# Nanobody design against a Prochlorococcus YCII-related protein

The nanobody covers a surface of the Prochlorococcus YCII-related domain-containing protein where helices and loops meet a beta strand. The site combines a hydrophobic patch, several lysines and acidic residues, and backbone available for hydrogen bonding. All structures and binding outcomes here are predictions drawn from a modeled interface, not measurements.

Target sequence: MPFFVKTEIIKKEYLINNDLKRKIINEHIDWVKKLKKEGINIKSGFLVDELNRPGDGGLLILEMNNYRNALKIIKNDPMIKNDLVEWKLNEWVDPNKSI

Starting nanobody: EVQLVESGGGVVQPGGSLRLSCAASGFTFSDYIMYWYRQAAGIERELIAAIFVAGYTFYVDSVKGRFTISRDNSENTMYLQMNSLRAEDTGLYYCARPDLSGGGGSTSKDYIWGQGTLVTVSS

The two are predicted to dock like this:
Amino acid sequence: MPFFVKTEIIKKEYLINNDLKRKIINEHIDWVKKLKKEGINIKSGFLVDELNRPGDGGLLILEMNNYRNALKIIKNDPMIKNDLVEWKLNEWVDPNKSI
Amino acid sequence: EVQLVESGGGVVQPGGSLRLSCAASGFTFSDYIMYWYRQAAGIERELIAAIFVAGYTFYVDSVKGRFTISRDNSENTMYLQMNSLRAEDTGLYYCARPDLSGGGGSTSKDYIWGQGTLVTVSS
């Protein structure tokens, strides 16, 4: 099955409100756990620099049969439903798998 | 099909109160963050308050302690209780939600807006 990647960055309006960010991130973590229990191949995490310092960016990887179904799942992400992030969803294509 | 309709605006003296309503239709209201924005003459729209899916609230400093955002998911309605109104609160008040109808991405200004309700604070 194809892999889809959601990239995200926390909106500037929310960068300084750590309590709010923490609450929504916790909802996101619970949402990912629920999807894993339902058998969906999903991973989500923060992006850090070479000194292990977190930025405002995140990455989610999702195995799904097509873009439309991946998008339906992603639109239920608490980070997106709460408008905490600017985000994109793209298919990740492995050129070696076409063989 | 998605509609947001503001009401409750009017003319009030400084120190007065108003309650704005935002009636929502055409979507699952409880699934979205909702915003109040305002626009004074000659200025870009500014965020003033937000209510998140789980009910958490956010206010800009200029309205903290004076304004209270709330939502009633059973009535598909968001409210803004405005107390201790000041002349600088005069403007057109909009409710908004994120516009997720596009493809797989967002921008920071992709919202669905109501038509606005006018609030005038004057003696």

Numbering runs sequentially along each chain, without an antibody scheme. Of the nanobody's three binding loops, CDR1 initially meets target Lys81, Asn82 and Asp83. CDR2 covers the patch around target Tyr14, Leu20 and Ile24, while CDR3 reaches target Asp83 and pairs with the strand at Trp87 and Leu89.

## Round 1: Ala54 to Lys, Gly104 to Arg

Binder Ala54 in CDR2 grazes target Glu27, while Gly104 in CDR3 hydrogen-bonds through its backbone to target Tyr67 and Leu89. With both made basic, predicted binding is stronger, and the edits carry forward. Lys54 lies against target Glu27 and Arg104 against target Lys88, although the glycine's bonds disappear. Charge complementarity at 54 may help, but neither edit is tested alone.

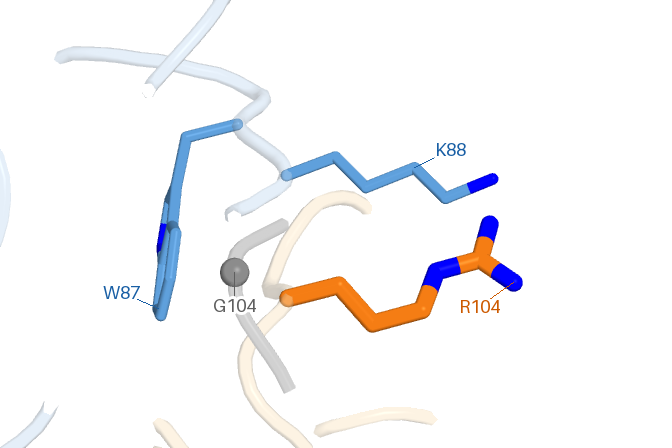
Gly104 to Arg, with the old binder overlaid on the new pose, the old residue gray, the new orange, and target Trp87 and Lys88 blue. Here and below, any dashes link polar atoms that lie close in one sampled model; some don't hold up in repeat predictions, and the text doesn't count them.

## Round 2: Phe58 to Val, Pro98 to Ala, Gly102 to Asp, Gly105 to Arg

Binder Phe58 in CDR2 rests on target Leu15. In CDR3, Pro98 touches target Asp83, Gly102 has no lasting partner, and Gly105 pairs with the backbone of target Trp87. The calculation strongly disfavors the replacements and yields no reliable pose. Smaller side chains at 58 and 98 may sacrifice packing, but the cause is unresolved.

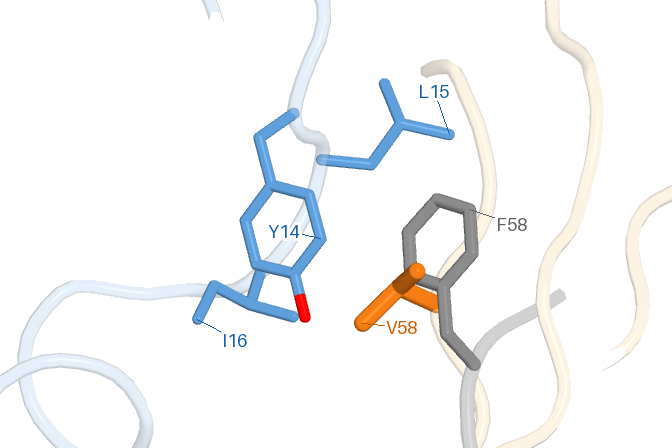
Phe58 to Val beside target Tyr14, Leu15 and Ile16.

## Round 3: Lys54 to Asp, Arg104 to Gly

Binder Lys54 contacts target Glu27, and Arg104 contacts target Lys88. Replacing them is expected to reduce affinity. Asp54 forms a salt bridge with target Lys23 and Gly104 regains its backbone bond to target Leu89, but these apparently do not repay the lost contacts.

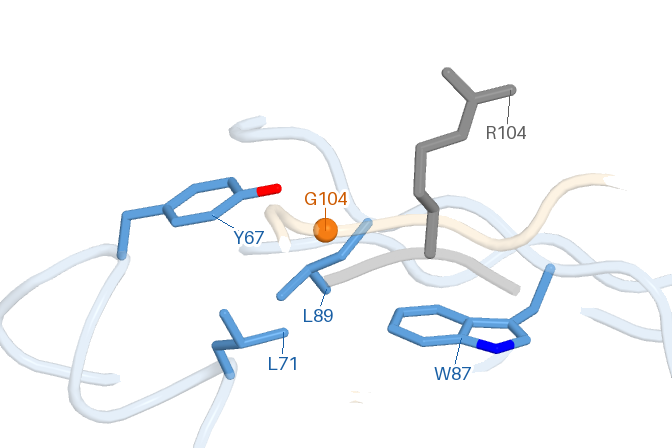
Arg104 to Gly near target Tyr67, Trp87 and Leu89, with the old binder overlaid on the new pose.

## Round 4: Phe58 to Met, Pro98 to Arg

The rings of binder Phe58 and Pro98 sit against target Leu15 and Asp83, respectively. Predicted binding is much weaker with these flexible replacements, and no dependable complex emerges. Arginine might seem to suit an aspartate, but proline's compactness and restraint on the loop may matter more.

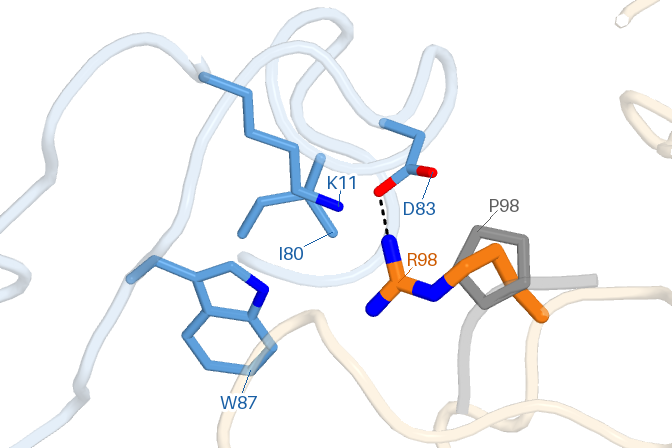
Pro98 to Arg among target Lys11, Ile80, Asp83 and Trp87.

## Round 5: Ile33 to Gln, Ser106 to Lys

Binder Ile33 in CDR1 bonds backbone to backbone with target Lys81 and touches Asn82; Ser106 in CDR3 skims target Lys11 and Glu86. The pair is expected to reduce affinity sharply. With the pose uncertain, added polarity at 33 and repulsion from target Lys11 are only possible explanations.

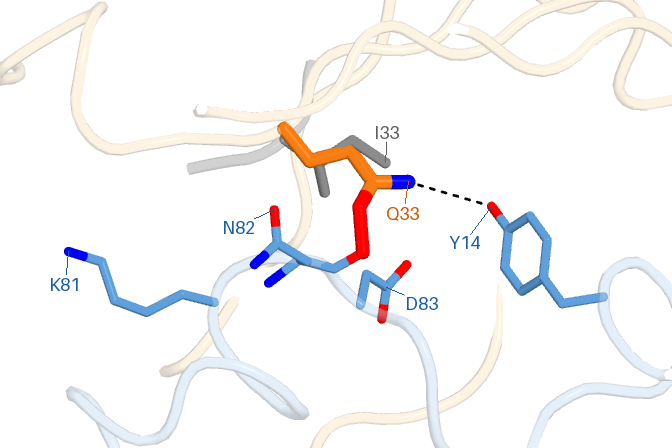
Ile33 to Gln near target Tyr14, Lys81, Asn82 and Asp83.

## Round 6: Ile33 to Asp, Ser101 to Glu

Acids replace binder Ile33, which contacts target Lys81 and Asn82, and CDR3's Ser101, which brushes target Lys75. Predicted binding is far weaker, with no trustworthy placement. A carboxylate at 33 may be costly to bury near target Asp83.

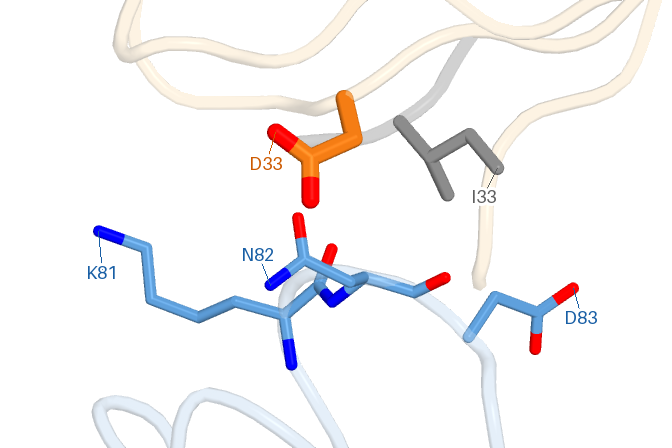
Ile33 to Asp beside target Lys81, Asn82 and Asp83.

## Round 7: Asp31 to Asn, Phe58 to Arg, Pro98 to Asp, Leu100 to Pro

Binder Asp31 forms a salt bridge with target Lys81, while Phe58, Pro98 and Leu100 rest on target Leu15, Asp83 and Ile80, respectively. This set is heavily disfavored by the calculation, and the pose is unresolved. Disturbing all three loops while placing an acid beside target Asp83 plausibly removes too much support.

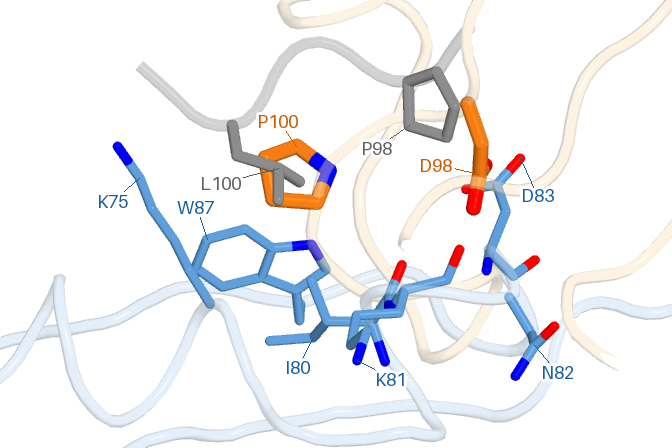
Leu100 to Pro and Pro98 to Asp near target Lys75, Ile80 and Asp83, with the variant overlaid on the earlier pose.

## Round 8: Ile33 to Leu, Ser106 to Asp

Binder Ile33 engages target Lys81 and Asn82, and Ser106 lightly touches target Lys11 and Glu86. The edits weaken predicted binding. Leu33 touches target Asn82 and Asp83, but target Lys81 loses both its backbone bond there and its salt bridge to binder Asp31. Asp106 stays peripheral. Different branching at 33 may shift CDR1, though the added acid could also contribute.

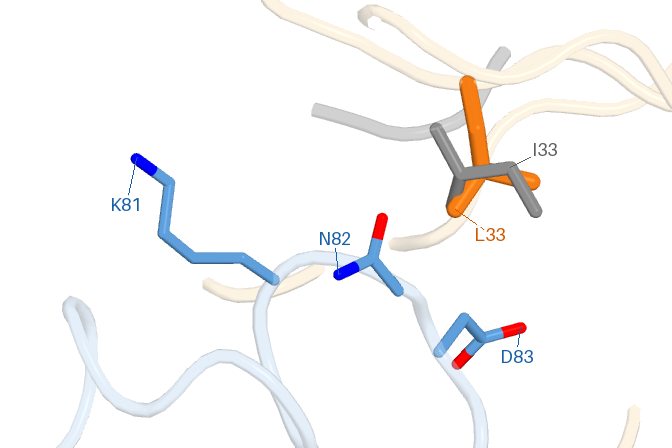
Ile33 to Leu against target Lys81, Asn82 and Asp83.

## Round 9: Lys54 to Thr, Tyr56 to Gly, Arg104 to Gly, Gly105 to Ser

Binder Lys54 meets target Glu27, Tyr56 covers target Leu20 and Lys23, and Arg104 and Gly105 engage target Lys88 and Trp87. Lower affinity is expected from this combination. Thr54 keeps its partner, Gly104 bonds to target Leu89, and Ser105 trades its backbone bond for contact with target Lys88. Gly56 scarcely reaches target Leu20, so lost aromatic packing is a likely cost.

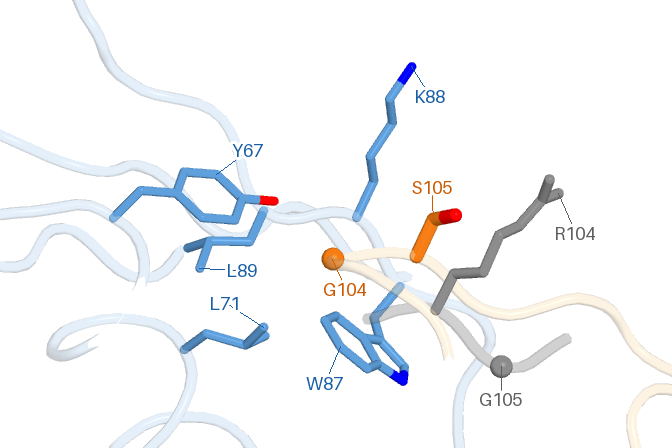
Arg104 to Gly and Gly105 to Ser along target Trp87, Lys88 and Leu89, with the old binder overlaid on the new pose.

## Round 10: Ile33 to Val

The best design so far is still that of round 1, where binder Ile33 contacts target Lys81 and Asn82. Shortening it by one carbon is expected to enhance affinity, and valine is kept. Val33 still touches target Asn82 but loses the backbone bond. Binder Tyr56 and Ser101 gain hydrogen bonds to target Glu27 and Lys75, respectively, suggesting that the smaller side chain lets the loops settle differently.

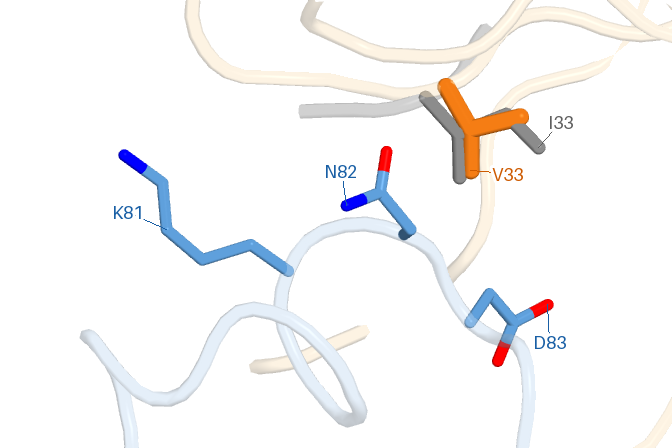
Ile33 to Val beside target Lys81, Asn82 and Asp83.

## Round 11: Val53 to Ile, Lys54 to Thr, Gly105 to Leu, Tyr111 to Arg

Binder Val53, Lys54 and Gly105 engage target Asn82, Glu27 and Trp87, respectively, and CDR3's Tyr111 hydrogen-bonds to target Lys11 and Asp83. Predicted binding becomes much weaker, without a credible pose. Arg111 may repel target Lys11, although any of the edits could share responsibility.

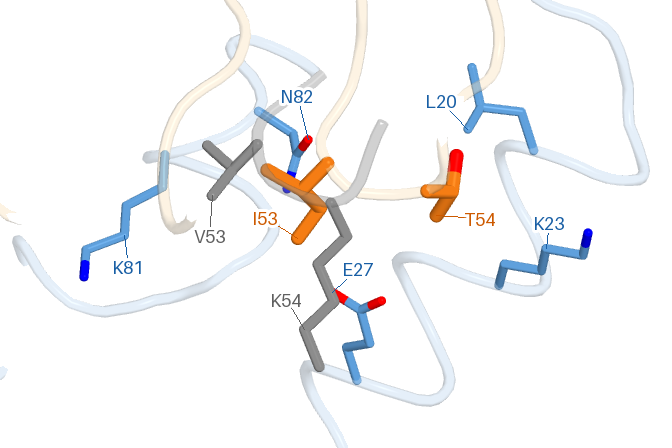
Val53 to Ile and Lys54 to Thr near target Glu27, Lys81 and Asn82.

## Round 12: Phe52 to Tyr, Gly105 to His

Binder Phe52 in CDR2 nestles among target Tyr14, Leu20, Ile24 and Asn82, while Gly105 pairs with target Trp87. The calculation disfavors the change. Tyr52 keeps the same neighbors, but His105 leans on target Lys88 and gives up the backbone bond, which may account for some of the loss.

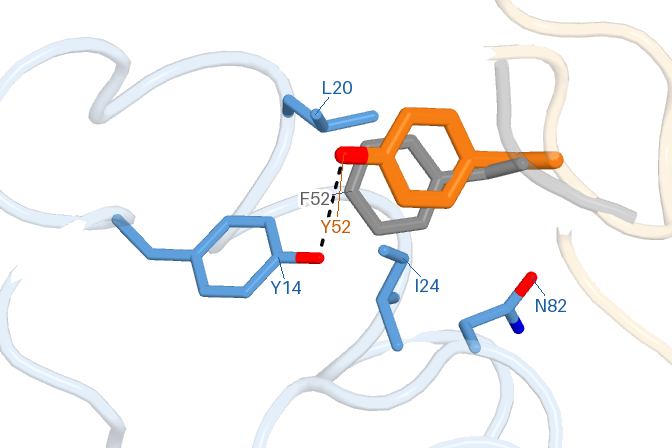
Phe52 to Tyr among target Tyr14, Leu20, Ile24 and Asn82.

## Round 13: Gly105 to His, Thr107 to Ser

Binder Gly105 bonds to the backbone of target Trp87, and nearby Thr107 has no consistent contact. Predicted binding is weaker after the edits. Yet His105 retains that bond, rests on the tryptophan and hydrogen-bonds to target Lys11 and Asp83, while Ser107 grazes target Glu86. Binder Tyr56 and Ser106 lose contacts with target Ile24 and Lys11, but the contacts do not clearly explain the result.

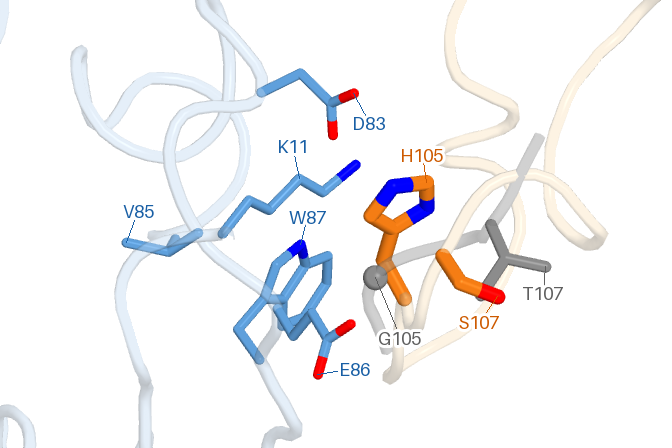
Gly105 to His and Thr107 to Ser near target Lys11, Asp83, Glu86 and Trp87.

## Round 14: Arg104 to Lys, Ser106 to Asp

Binder Arg104 lies along target Lys88, and Ser106 now has a backbone hydrogen bond to target Lys11. These edits are expected to reduce affinity. Both interactions vanish, leaving Lys104 just brushing target Trp87 and Asp106 just brushing target Lys11. Arginine's shape may matter beyond its charge, though Asp106 also appears in the disfavored round 8.

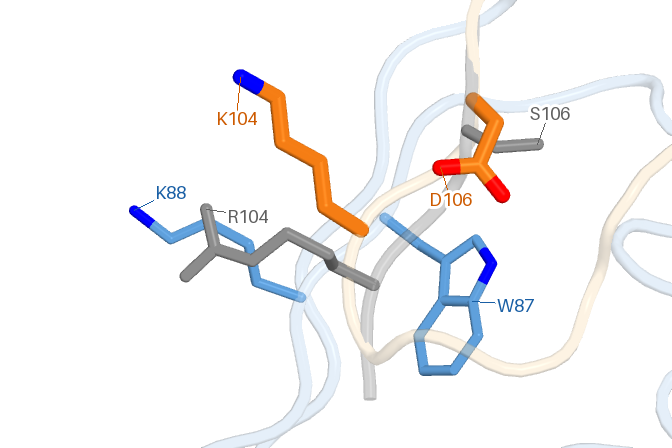
Ser106 to Asp and Arg104 to Lys with target Trp87 and Lys88.

## Round 15: Tyr32 to Ile, Phe52 to Tyr, Gly105 to His, Thr107 to Ser

Binder Tyr32 in CDR1 and Thr107 lack stable contacts, Phe52 covers the patch around target Leu20, and Gly105 pairs with target Trp87. The combination is favored by the calculation and becomes the best design so far.

Tyr52 exchanges target Tyr14 for Ile16, and His105 again links target Lys11, Asp83 and Trp87. Ile32 and Ser107 make only glancing contacts, while Val33 gains a backbone bond to target Lys81. The other three edits appear in the disfavored rounds 12 and 13, so Ile32 may help by reseating CDR1. It is not tested alone, however, and the edits may depend on one another.

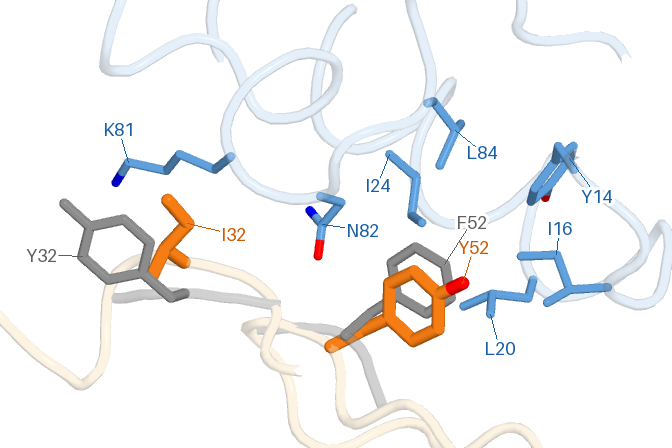
Phe52 to Tyr and Tyr32 to Ile with target Ile16, Leu20, Lys81 and Asn82.

## Round 16: Val53 to Ile, Tyr111 to Arg

Binder Val53 contacts target Lys81 and Asn82, and Tyr111 hydrogen-bonds to target Asp83. A large drop in affinity is predicted. Ile53 preserves its contacts, whereas Arg111 forms a salt bridge with target Asp83 but sits close to target Lys11. Repulsion there could outweigh the bridge, consistent with round 11, although both variants also carry Ile53.

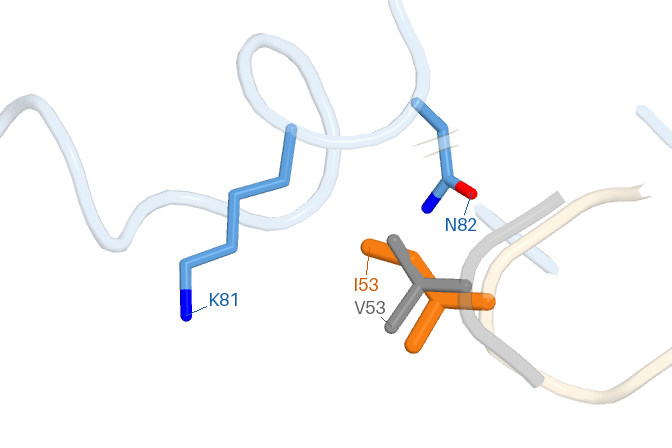
Val53 to Ile against target Lys81 and Asn82.

## Round 17: Phe29 to Val, Phe58 to Tyr

Binder Phe29 in CDR1 has no persistent target contact, and Phe58 rests on target Leu15. Predicted binding is stronger, and both edits are retained. Tyr58 keeps the aromatic contact, Val29 stays off the interface, and Asp31 loses its packing against target Lys81. No new contact explains the gain.

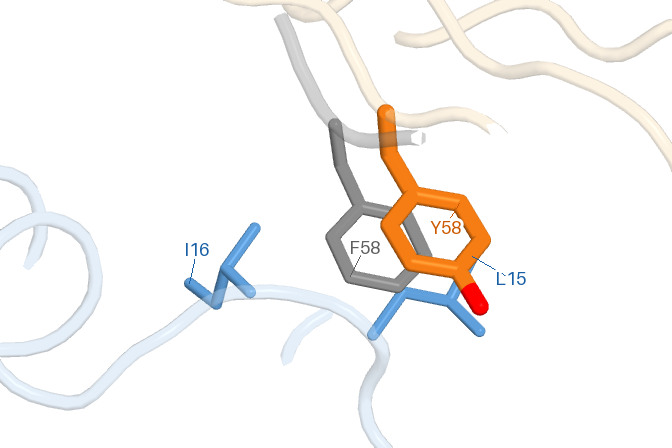
Phe58 to Tyr beside target Leu15 and Ile16.

## Round 18: Ile32 to Val, Val33 to Ile

Binder Ile32 now rests on target Lys81, and Val33 engages target Lys81, Asn82 and Asp83. Swapping them leaves predicted binding essentially unchanged, and the swap is not adopted. Both positions keep their contacts, suggesting that either arrangement of these beta-branched residues fits.

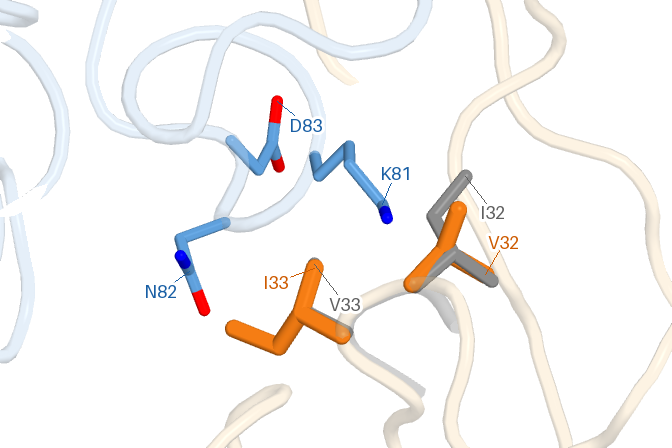
Val33 to Ile and Ile32 to Val beside target Lys81, Asn82 and Asp83.

## The resulting design

The overall best is the round 17 design, with far stronger predicted binding than the start and a confidently modeled interface. It carries Val29, Ile32, Val33, Tyr52, Lys54, Tyr58, Arg104, His105 and Ser107.

Final nanobody: EVQLVESGGGVVQPGGSLRLSCAASGFTVSDIVMYWYRQAAGIERELIAAIYVKGYTYYVDSVKGRFTISRDNSENTMYLQMNSLRAEDTGLYYCARPDLSGGRHSSSKDYIWGQGTLVTVSS

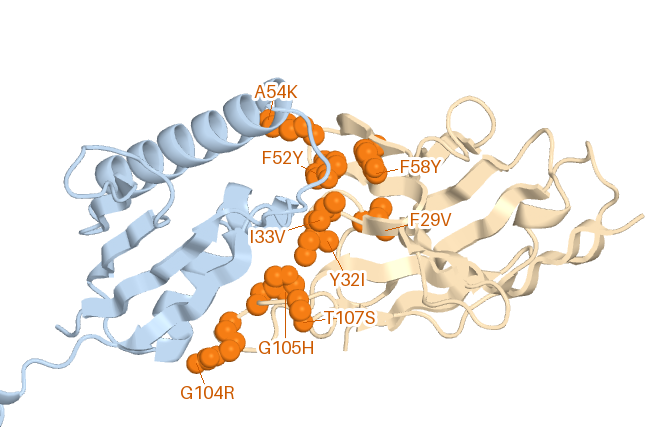
The final complex, with the target pale blue, the binder pale orange and side chains that differ from the start as orange spheres.

## What this target wants from a binder

The predictions favor a close fit around target Lys81, Asn82 and Asp83, with compact, beta-branched side chains at binder positions 32, 33 and 53. Target Asp83 is best served by hydrogen bonds from binder Tyr35, His105 and Tyr111, with Pro98 alongside. His105 is favored only in company with Ile32, Tyr52 and Ser107.

Over target Leu15, Ile16 and Leu20, the models prefer aromatic rings at binder 52, 56 and 58, with Lys54 facing target Glu27. In CDR3, they favor Leu100 against target Lys75 and Ile80, Arg104 along target Lys88, and backbone pairing from Gly103 and His105 to the target strand.

The calculations disfavor variants with glutamine or aspartate at binder 33, nonaromatic residues at 56 or 58, replacements for Pro98 or Arg104, a charge at 106, or Ile53 together with Arg111. Nearly all this evidence comes from combined edits, so individual preferences remain inferences. On a surface where acids and lysines lie so close together, a new salt bridge alone is a poor guide to predicted affinity.